The target is a YCII-related domain-containing protein from Hyphomicrobiales: MITYFVVQSFTLGSRGAFIADDPVPATGAEHARRLAEKLAANKAGVIAFSRSGDQATGEFEDATVLFISGDLPTEVEEAIAA

The starting antibody Fv, with its heavy chain (HC) and light chain (LC) each numbered sequentially: VH: QVQLQESGPGLVAPSQSLSITCTVSGFDLNYYQINWVRQPPGKGLEWLGMINWFGTSSYNSALKSRLSISKDNSKSQVFLKMNSLHTDDTARYYCARVSRNILAYWGQGTTVTVSS VL: DIVLTQSPASLSASVGETVTITCRASGNVDDLLAWYQQKQGKSPQLLVYYADKLADGVPSRFSGSGSGTQYSLKINSLQPDDFGSYYCQHGDFSTYTFGGGTKLEIK

This is the structural model for those sequences.
């Protein structure tokens, strides 16, 4: 079982199209939250999350949300709500 | 040295299902989106769908009812399934890695022929 | 959804000429437009991204321009290796679309 931590930020175009920035790996939940809070000042949307899974089988649990700010793509909002 | 390679069945009968595997190396599927694109002989590129690092997928609306994209991070593989094949589904099928909405890295493609 | 209309569909030109290919979007794409070259039997290769940024390793005789709904790819001083097909592409986080393509042939 492994857990990885990611911060994903987005910018918006004039038509409301989301541009996904490259995701940023973090070393833990607190690092992910701090980085996401910093990015939120300059980004249209930010999400920090973790996923735990079994590397041997490739089976991963649903993401655990650590931080959200701003606007997120519908696909991301649906993944969170599930 | 980012690499993607498609592997598919070659020849498939109409009404059957298509399964293609994209095997990737040089990057981690937990951090990148993979797109599927096809190209019928002598025709243009058609986007089919994608799977993102969250594990959610989106699809070309005209084909959505027949498409399914999934992945296995431990094998570095992404899977495309298309049901209810028609001869018009004959094409070269590509997988590509996306960064910042750009398809910078493509596989070589695999040709699938749908014929009786 | 965004539709990309690419013109011309085919083009014949001689080595050394300058050609321009156009891509019209059905709505404002905010410079989220890329150009790809595809040589016969090969995978597409990225040439230009974000309307006017050259991909690594692409010769400077290629250039992209445009904004809003109107975009162009210009190829100065055509070389034999430039013949093939060209595609414009737009994408957001969720969906991607390609232009119909332009086949560039040697005259």
């Amino acid at each position: 079982m492994i857990t990885y931590f990611v911060v994903q930020s987005f910018t918006l175009g004039s038509r409301g199209a989301f541009i996904a920035d490259d995701p940023v790996p973090a070393t833990g939940a607190e690092h992910a939250r701090r980085l996401a809070e910093k990015l939120a000042a300059n980004k249209a949307g930010v999400i920090a999350f973790s996923r735990s899974g079994d590397q041997a089988t490739g089976e991963f649990e649903d993401a655990t949300v650590l931080f959200i700010s701003g606007d997120l793509p519908t696909e991301v909002e649906e993944a969170i709500a599930a | 040295q980012v690499q993607l390679q498609e592997s598919g069945p070659g020849l498939v009968a109409p009404s059957q299902s298509l399964s293609i595997t994209c095997t990737v190396s040089g990057f981690d599927l937990n951090y990148y989106q993979i797109n599927w694109v096809r190209q019928p002989p002598g025709k243009g590129l058609e986007w089919l769908g994608m799977i993102n690092w969250f594990g959610t997928s989106s699809y070309n609306s005209a084909l959505k009812s027949r498409l399914s994209i999934s992945k296995d991070n431990s094998k570095s593989q992404v899977f495309l399934k298309m049901n209810s094949l028609h001869t018009d589904d004959t094409a070269r099928y590509y997988c590509a890695r996306v960064s910042r909405n750009i398809l910078a890295y493509w596989g070589q493609g695999t040709t699938v022929t749908v014929s009786s | 959804d965004i539709v990309l209309t690419q013109s011309p569909a085919s083009l014949s030109a001689s080595v050394g000429e300058t050609v321009t290919i156009t891509c019209r979007a059905s709505g404002n794409v905010d410079d989220l437009l890329a150009w790809y070259q595809q040589k016969q039997g090969k995978s597409p290769q990225l040439l230009v991204y974000y309307a006017d940024k050259l991909a690594d390793g692409v010769p400077s005789r290629f250039s992209g321009s445009g904004s809003g709904t109107q975009y162009s790819l210009k190829i100065n001083s055509l070389q034999p290796d430039d013949f093939g097909s060209y595609y414009c592409q737009h994408g957001d986080f969720s969906t991607y679309t390609f232009g119909g393509g332009t086949k560039l042939e040697i005259k």

All structures and outcomes here are computed, so treat them as plausible predictions that no experiment has checked.

Round 1 tries LC F93D, which makes binding far less likely, by the model. In CDR-L3, LC Phe93 rests against target Phe10, Ala20, Pro73 and Val76, and its backbone hydrogen-bonds to that of target Phe18. With aspartate, the model cannot place the antibody reliably. A negative charge probably suits this greasy patch poorly, especially beside target Glu75.

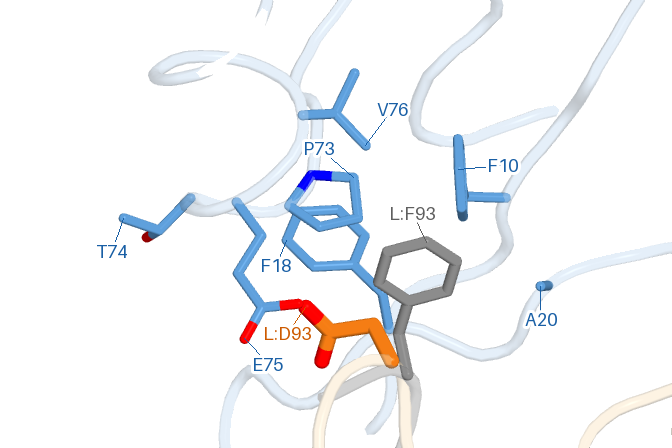
LC F93D near target Phe10, Phe18, Pro73 and Val76, with the old side chain gray, the new one orange and target residues blue. Only one of the repeated predictions is pictured each time, with dashes for its possible hydrogen bonds; the text counts only contacts that most of the models share.

In round 2, LC F93N performs about as well as the start, which remains the parent sequence. Asparagine gives up most of the ring's contacts but touches target Pro73 and hydrogen-bonds to the target's Phe18 backbone. Since it resembles aspartate in size, charge is the likelier problem in round 1.

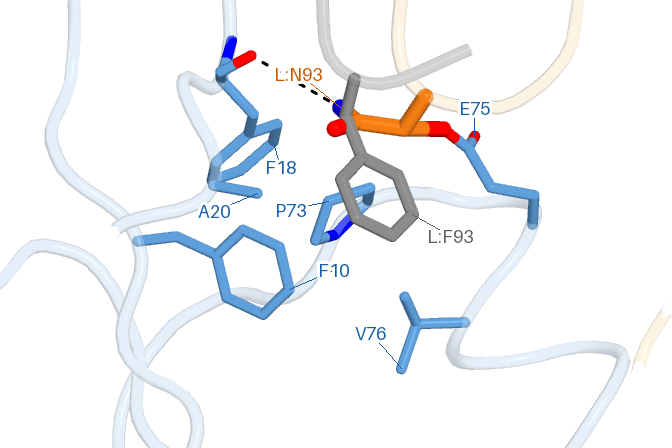
LC F93N beside target Phe10, Phe18 and Pro73.

Round 3, HC N30T, makes no real difference in silico and is set aside. Threonine still leans on target Tyr4 but lacks asparagine's hydrogen bond to it, suggesting that this CDR-H1 bond is dispensable.

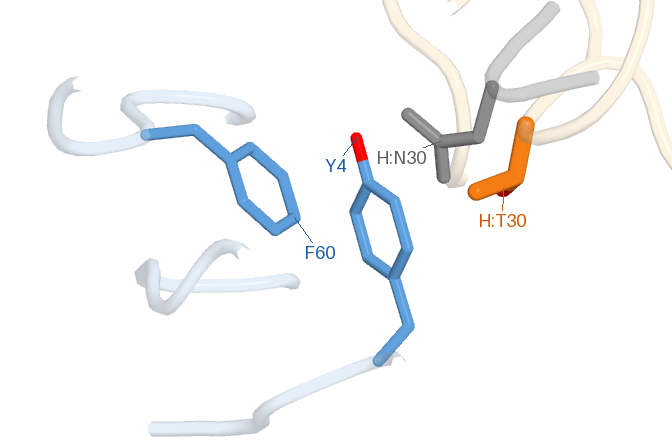
HC N30T with target Tyr4 and Phe60.

Round 4 pairs HC S58N with LC F93L and ties with the parent sequence, so neither is kept. HC position 58 makes no lasting target contact with either side chain. LC Leu93 still touches target Ala20 and Pro73 and adds Glu75, but loses Phe10, Val76 and the backbone bond to Phe18.

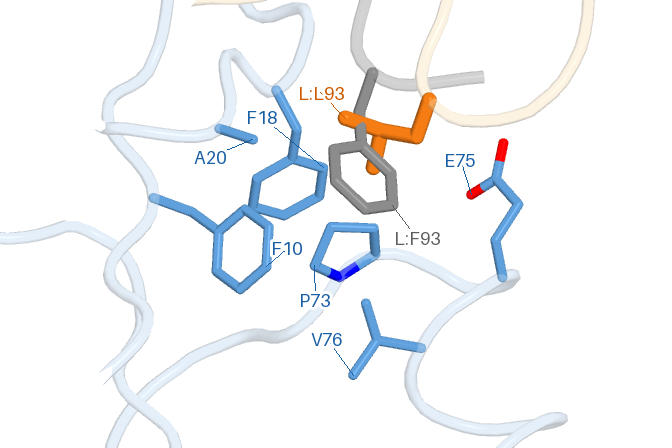
LC F93L among target Phe10, Ala20, Pro73 and Glu75.

With LC A51I, round 5 outperforms the parent sequence in silico and replaces it. The small CDR-L2 alanine has no stable target contact, whereas isoleucine reaches target Arg15, whose long hydrocarbon stem can suit a nonpolar neighbor. Elsewhere, the HC trades some hydrogen bonds for contact with target Ile19, Gln55 and Ala79, so a shift in the whole fit may contribute.

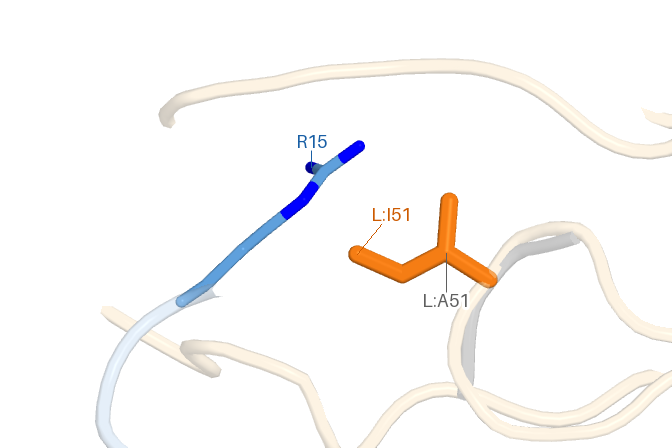
LC A51I beside target Arg15, with the old binder laid onto the new pose.

Round 6 introduces LC D30K, and the model finds the design more likely to bind, so the lysine carries forward. In the current pose, both old and new CDR-L1 residues lie against target Ala17, and neighboring LC Asp31 loses a hydrogen bond to target Ser14. These contacts do not explain why the charge reversal helps.

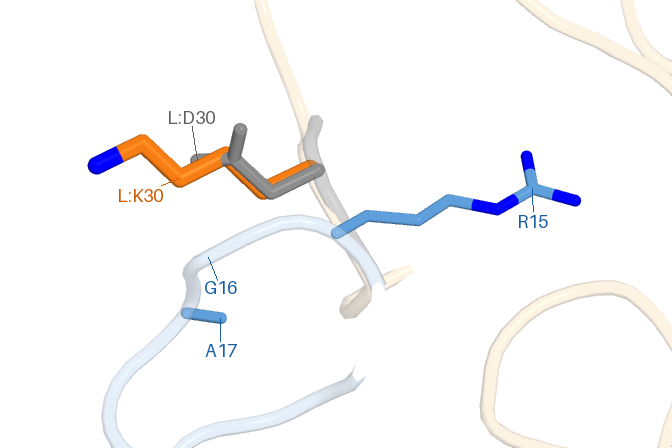
LC D30K near target Arg15, Gly16 and Ala17.

HC W53Y, in round 7, leaves predicted binding about the same and is not adopted. Either CDR-H2 ring contacts target Gln8 and Phe49. Tyrosine adds a hydrogen bond to target Gln8 and a backbone-mediated one to Tyr4, perhaps offsetting its smaller surface.

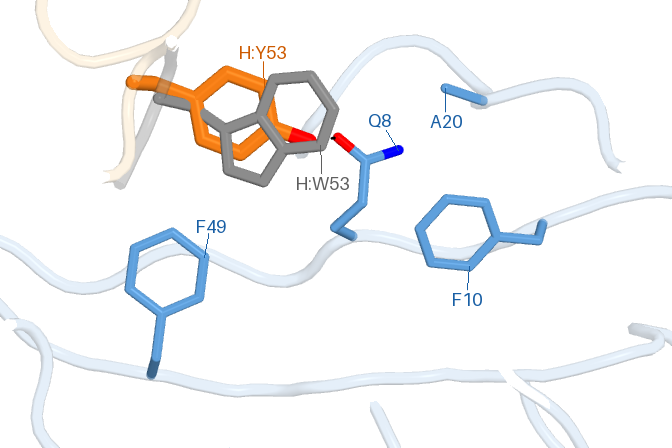
HC W53Y with target Gln8, Phe10 and Phe49.

Round 8 tests LC S94T and comes out level in silico, leaving the parent sequence unchanged. Serine only grazes target Glu75, while threonine, with its extra methyl, sits against it. That added contact with a charged residue appears to be worth little.

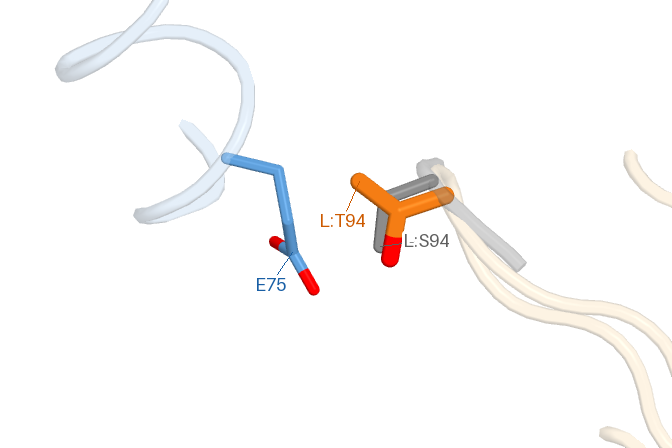
LC S94T next to target Glu75.

Round 9 combines HC W53Y/N101Y, outperforms in silico and becomes the parent sequence. In CDR-H3, HC Asn101 offers just a hydrogen bond to the target's Ala20 backbone. Tyrosine keeps that, bonds to the target's Phe18 backbone too, and lies along Phe18, Ile19 and Ala20, a stretch of strand that can use both a broad ring and polar groups.

HC Tyr53 again bonds to target Tyr4 and Gln8, now resting on Val6 and Pro23. Because HC W53Y alone is neutral on the same parent sequence, the gain probably comes from HC Tyr101, alone or in cooperation with HC Tyr53.

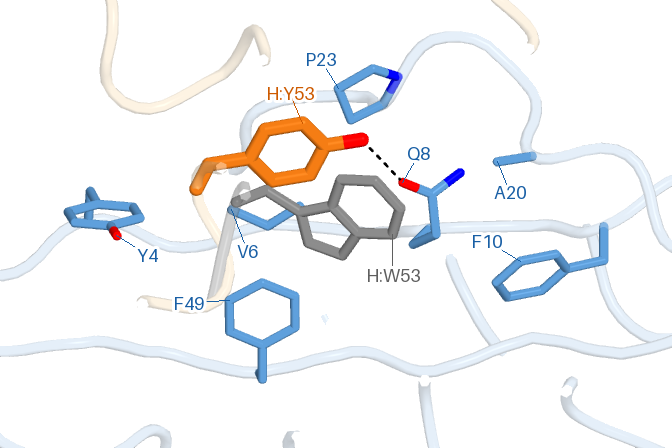
HC W53Y among target Tyr4, Val6, Gln8 and Pro23.

In round 10, LC D92F underperforms badly in silico and is dropped. LC Asp92 sits near target Glu75, and phenylalanine replaces that like-charge pairing with direct contact. However, HC Phe54 loses target Gln8 and Val76, and LC Leu32 loses target Ile19. The bulky ring may remove a local repulsion at the expense of the wider fit.

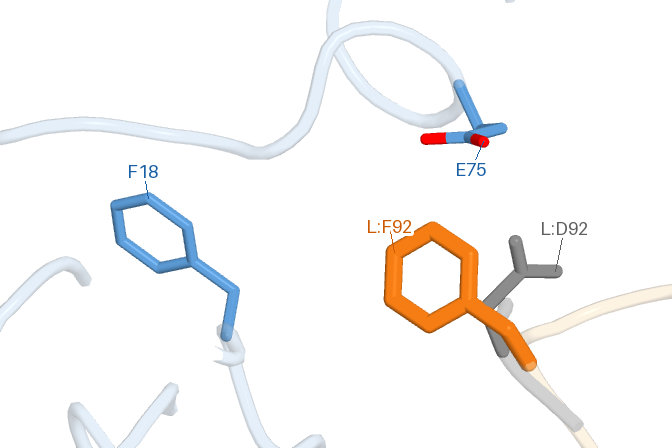
LC D92F near target Phe18 and Glu75.

Round 11 revisits LC F93L on its own, and the result is less likely to bind, by the model. LC Phe93 now contacts target Glu75 and Val76, whereas leucine contacts Pro73 and Glu75. HC Phe54 also lets go of target Val76, so losing that hydrophobic contact may be the cost. The tie in round 4 involves a different background and a second substitution. Phenylalanine stays.

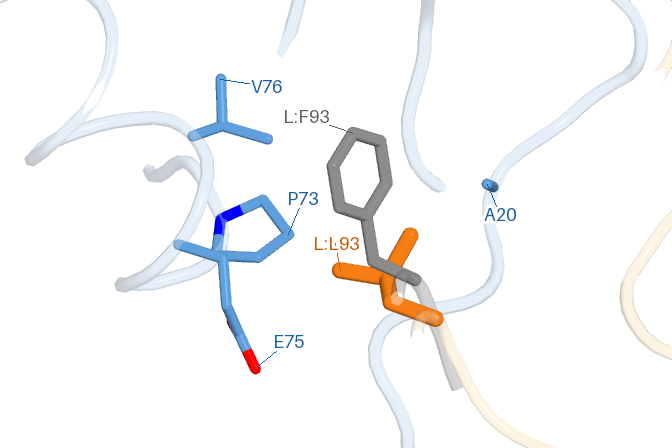
LC F93L beside target Pro73, Glu75 and Val76.

HC Y31E follows in round 12 and underperforms the parent sequence in silico. The CDR-H1 tyrosine spans target Tyr4, Val6 and Pro25, but glutamate reaches only Pro25. A flexible, charged side chain is probably poor cover for this largely nonpolar surface, and the tyrosine is retained.

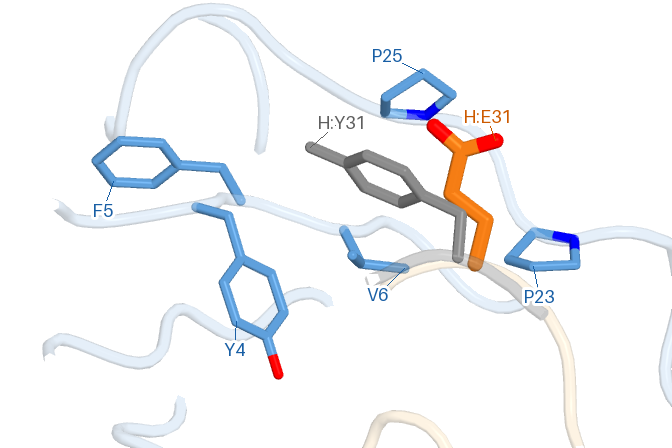
HC Y31E with target Tyr4, Val6 and Pro25.

Round 13 brings HC G55E, which the model rates far less likely to bind, and it is discarded. Glycine only brushes target Arg51, while glutamate presses against it and forms a salt bridge. Meanwhile, HC Tyr53 loses target Val6 and HC Phe54 loses target Gln8. The new side chain may distort CDR-H2, costing more than the charge pair returns.

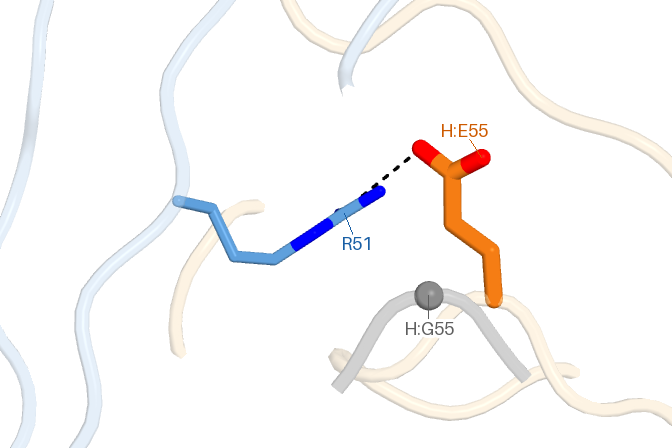
HC G55E next to target Arg51.

At the same position, round 14's HC G55P underperforms in silico, so glycine remains. Proline adds contact with target Arg51 and nothing else changes, leaving the decline unexplained by contacts. Both replacements fit the idea that this loop needs a backbone shape that glycine adopts most easily.

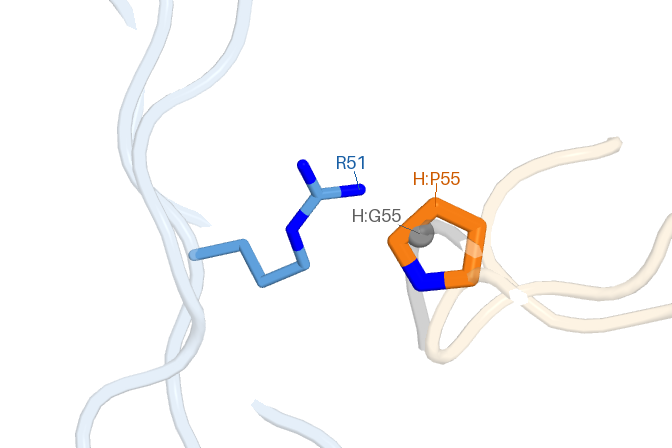
HC G55P next to target Arg51.

Round 15, LC L32P, is about as likely to bind as the parent sequence, by the model, and is not kept. Leucine contacts target Ala17 and Ile19, whereas proline hardly reaches Ala17. Neighboring LC Asp31 picks up target Ile19, which may compensate.

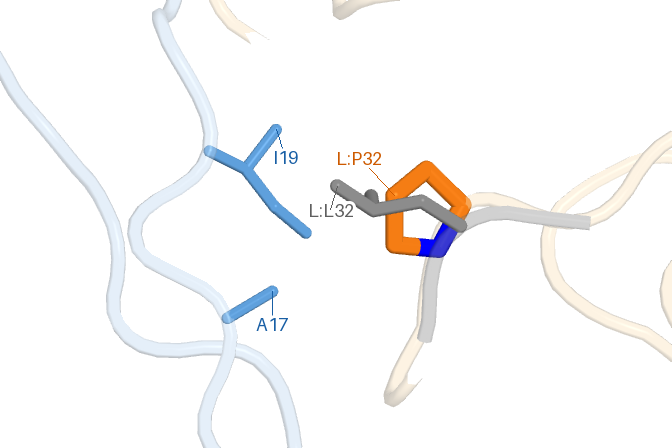
LC L32P near target Ala17 and Ile19.

Round 16 makes HC F54I and LC D31T together, and the pair underperforms by a wide margin in silico. In the parent sequence, HC Phe54 nestles against target Gln8, Phe49 and Val76, while LC Asp31 hydrogen-bonds to the target's Ser14 side chain and its backbone from Ser14 through Ala17. The variant yields no dependable bound structure and is rejected. Losing the ring, the carboxylate or both could be responsible.

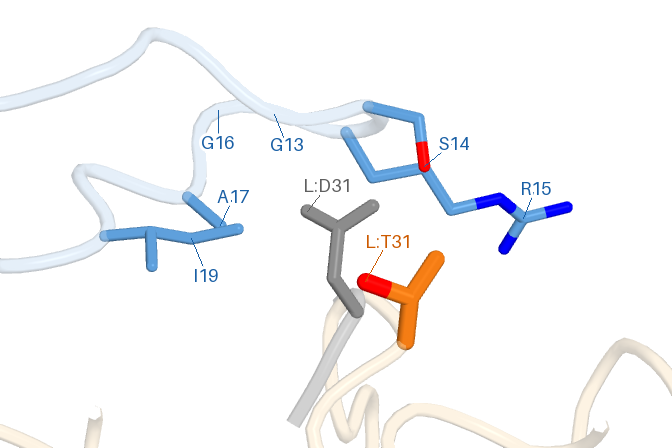
LC D31T beside target Gly13 through Ala17 and Ile19.

In round 17, LC L32K leaves the design far less likely to bind, by the model, and the parent sequence stands. Lysine loses target Ile19 and only skims Ala17, although LC Asp52 gains a salt bridge to target Arg15. Proline gives up the same local contacts without penalty, so the likelier trouble is a long, charged side chain beside these nonpolar residues.

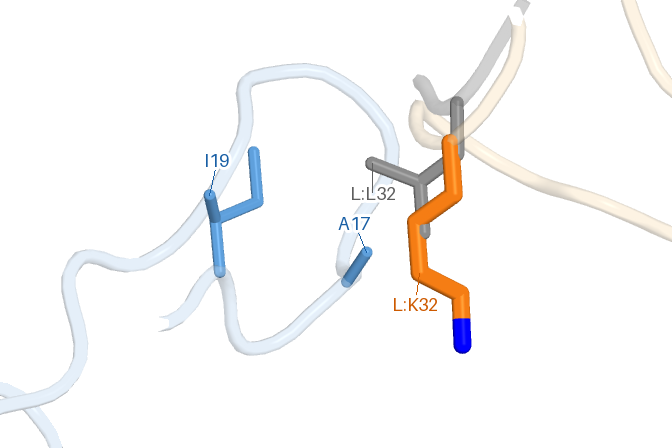
LC L32K near target Ala17 and Ile19.

The best design comes from round 9, carries HC W53Y/N101Y and LC D30K/A51I, and far outperforms the start in silico: VH: QVQLQESGPGLVAPSQSLSITCTVSGFDLNYYQINWVRQPPGKGLEWLGMINYFGTSSYNSALKSRLSISKDNSKSQVFLKMNSLHTDDTARYYCARVSRYILAYWGQGTTVTVSS VL: DIVLTQSPASLSASVGETVTITCRASGNVKDLLAWYQQKQGKSPQLLVYYIDKLADGVPSRFSGSGSGTQYSLKINSLQPDDFGSYYCQHGDFSTYTFGGGTKLEIK

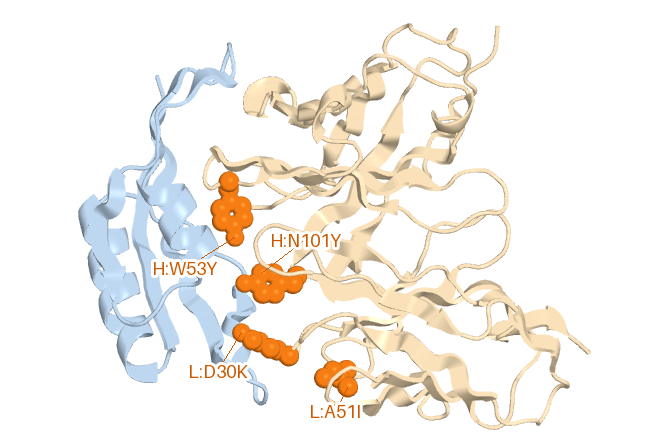
The whole final complex, with the target pale blue, the binder pale orange and side chains that differ from the start as orange spheres.

For this target, the predictions favor covering its loop and strand from Gly13 to Asp22. That means a nonpolar side chain such as LC Ile51 against target Arg15, lysine over aspartate at LC 30, and HC Tyr101 along target Phe18 to Ala20, tested only alongside HC Tyr53. In the modelled complex, LC Asp31 also grips the target's loop backbone, HC Arg100 pairs with target Asp21, and HC Ser99 bonds to target Asp22, though no round isolates their contributions.

The predictions also favor aromatic rings on the nonpolar patches: HC Tyr31 over target Tyr4, Val6 and Pro25, and LC Phe93, possibly with HC Phe54, at target Val76. They favor keeping HC Gly55 and avoiding acidic residues at HC 31 or LC 93, lysine at LC 32 and phenylalanine at LC 92. In the model, an added salt bridge or a removed repulsion can still leave a design worse off, so each substitution is best judged along with what happens to its neighbors.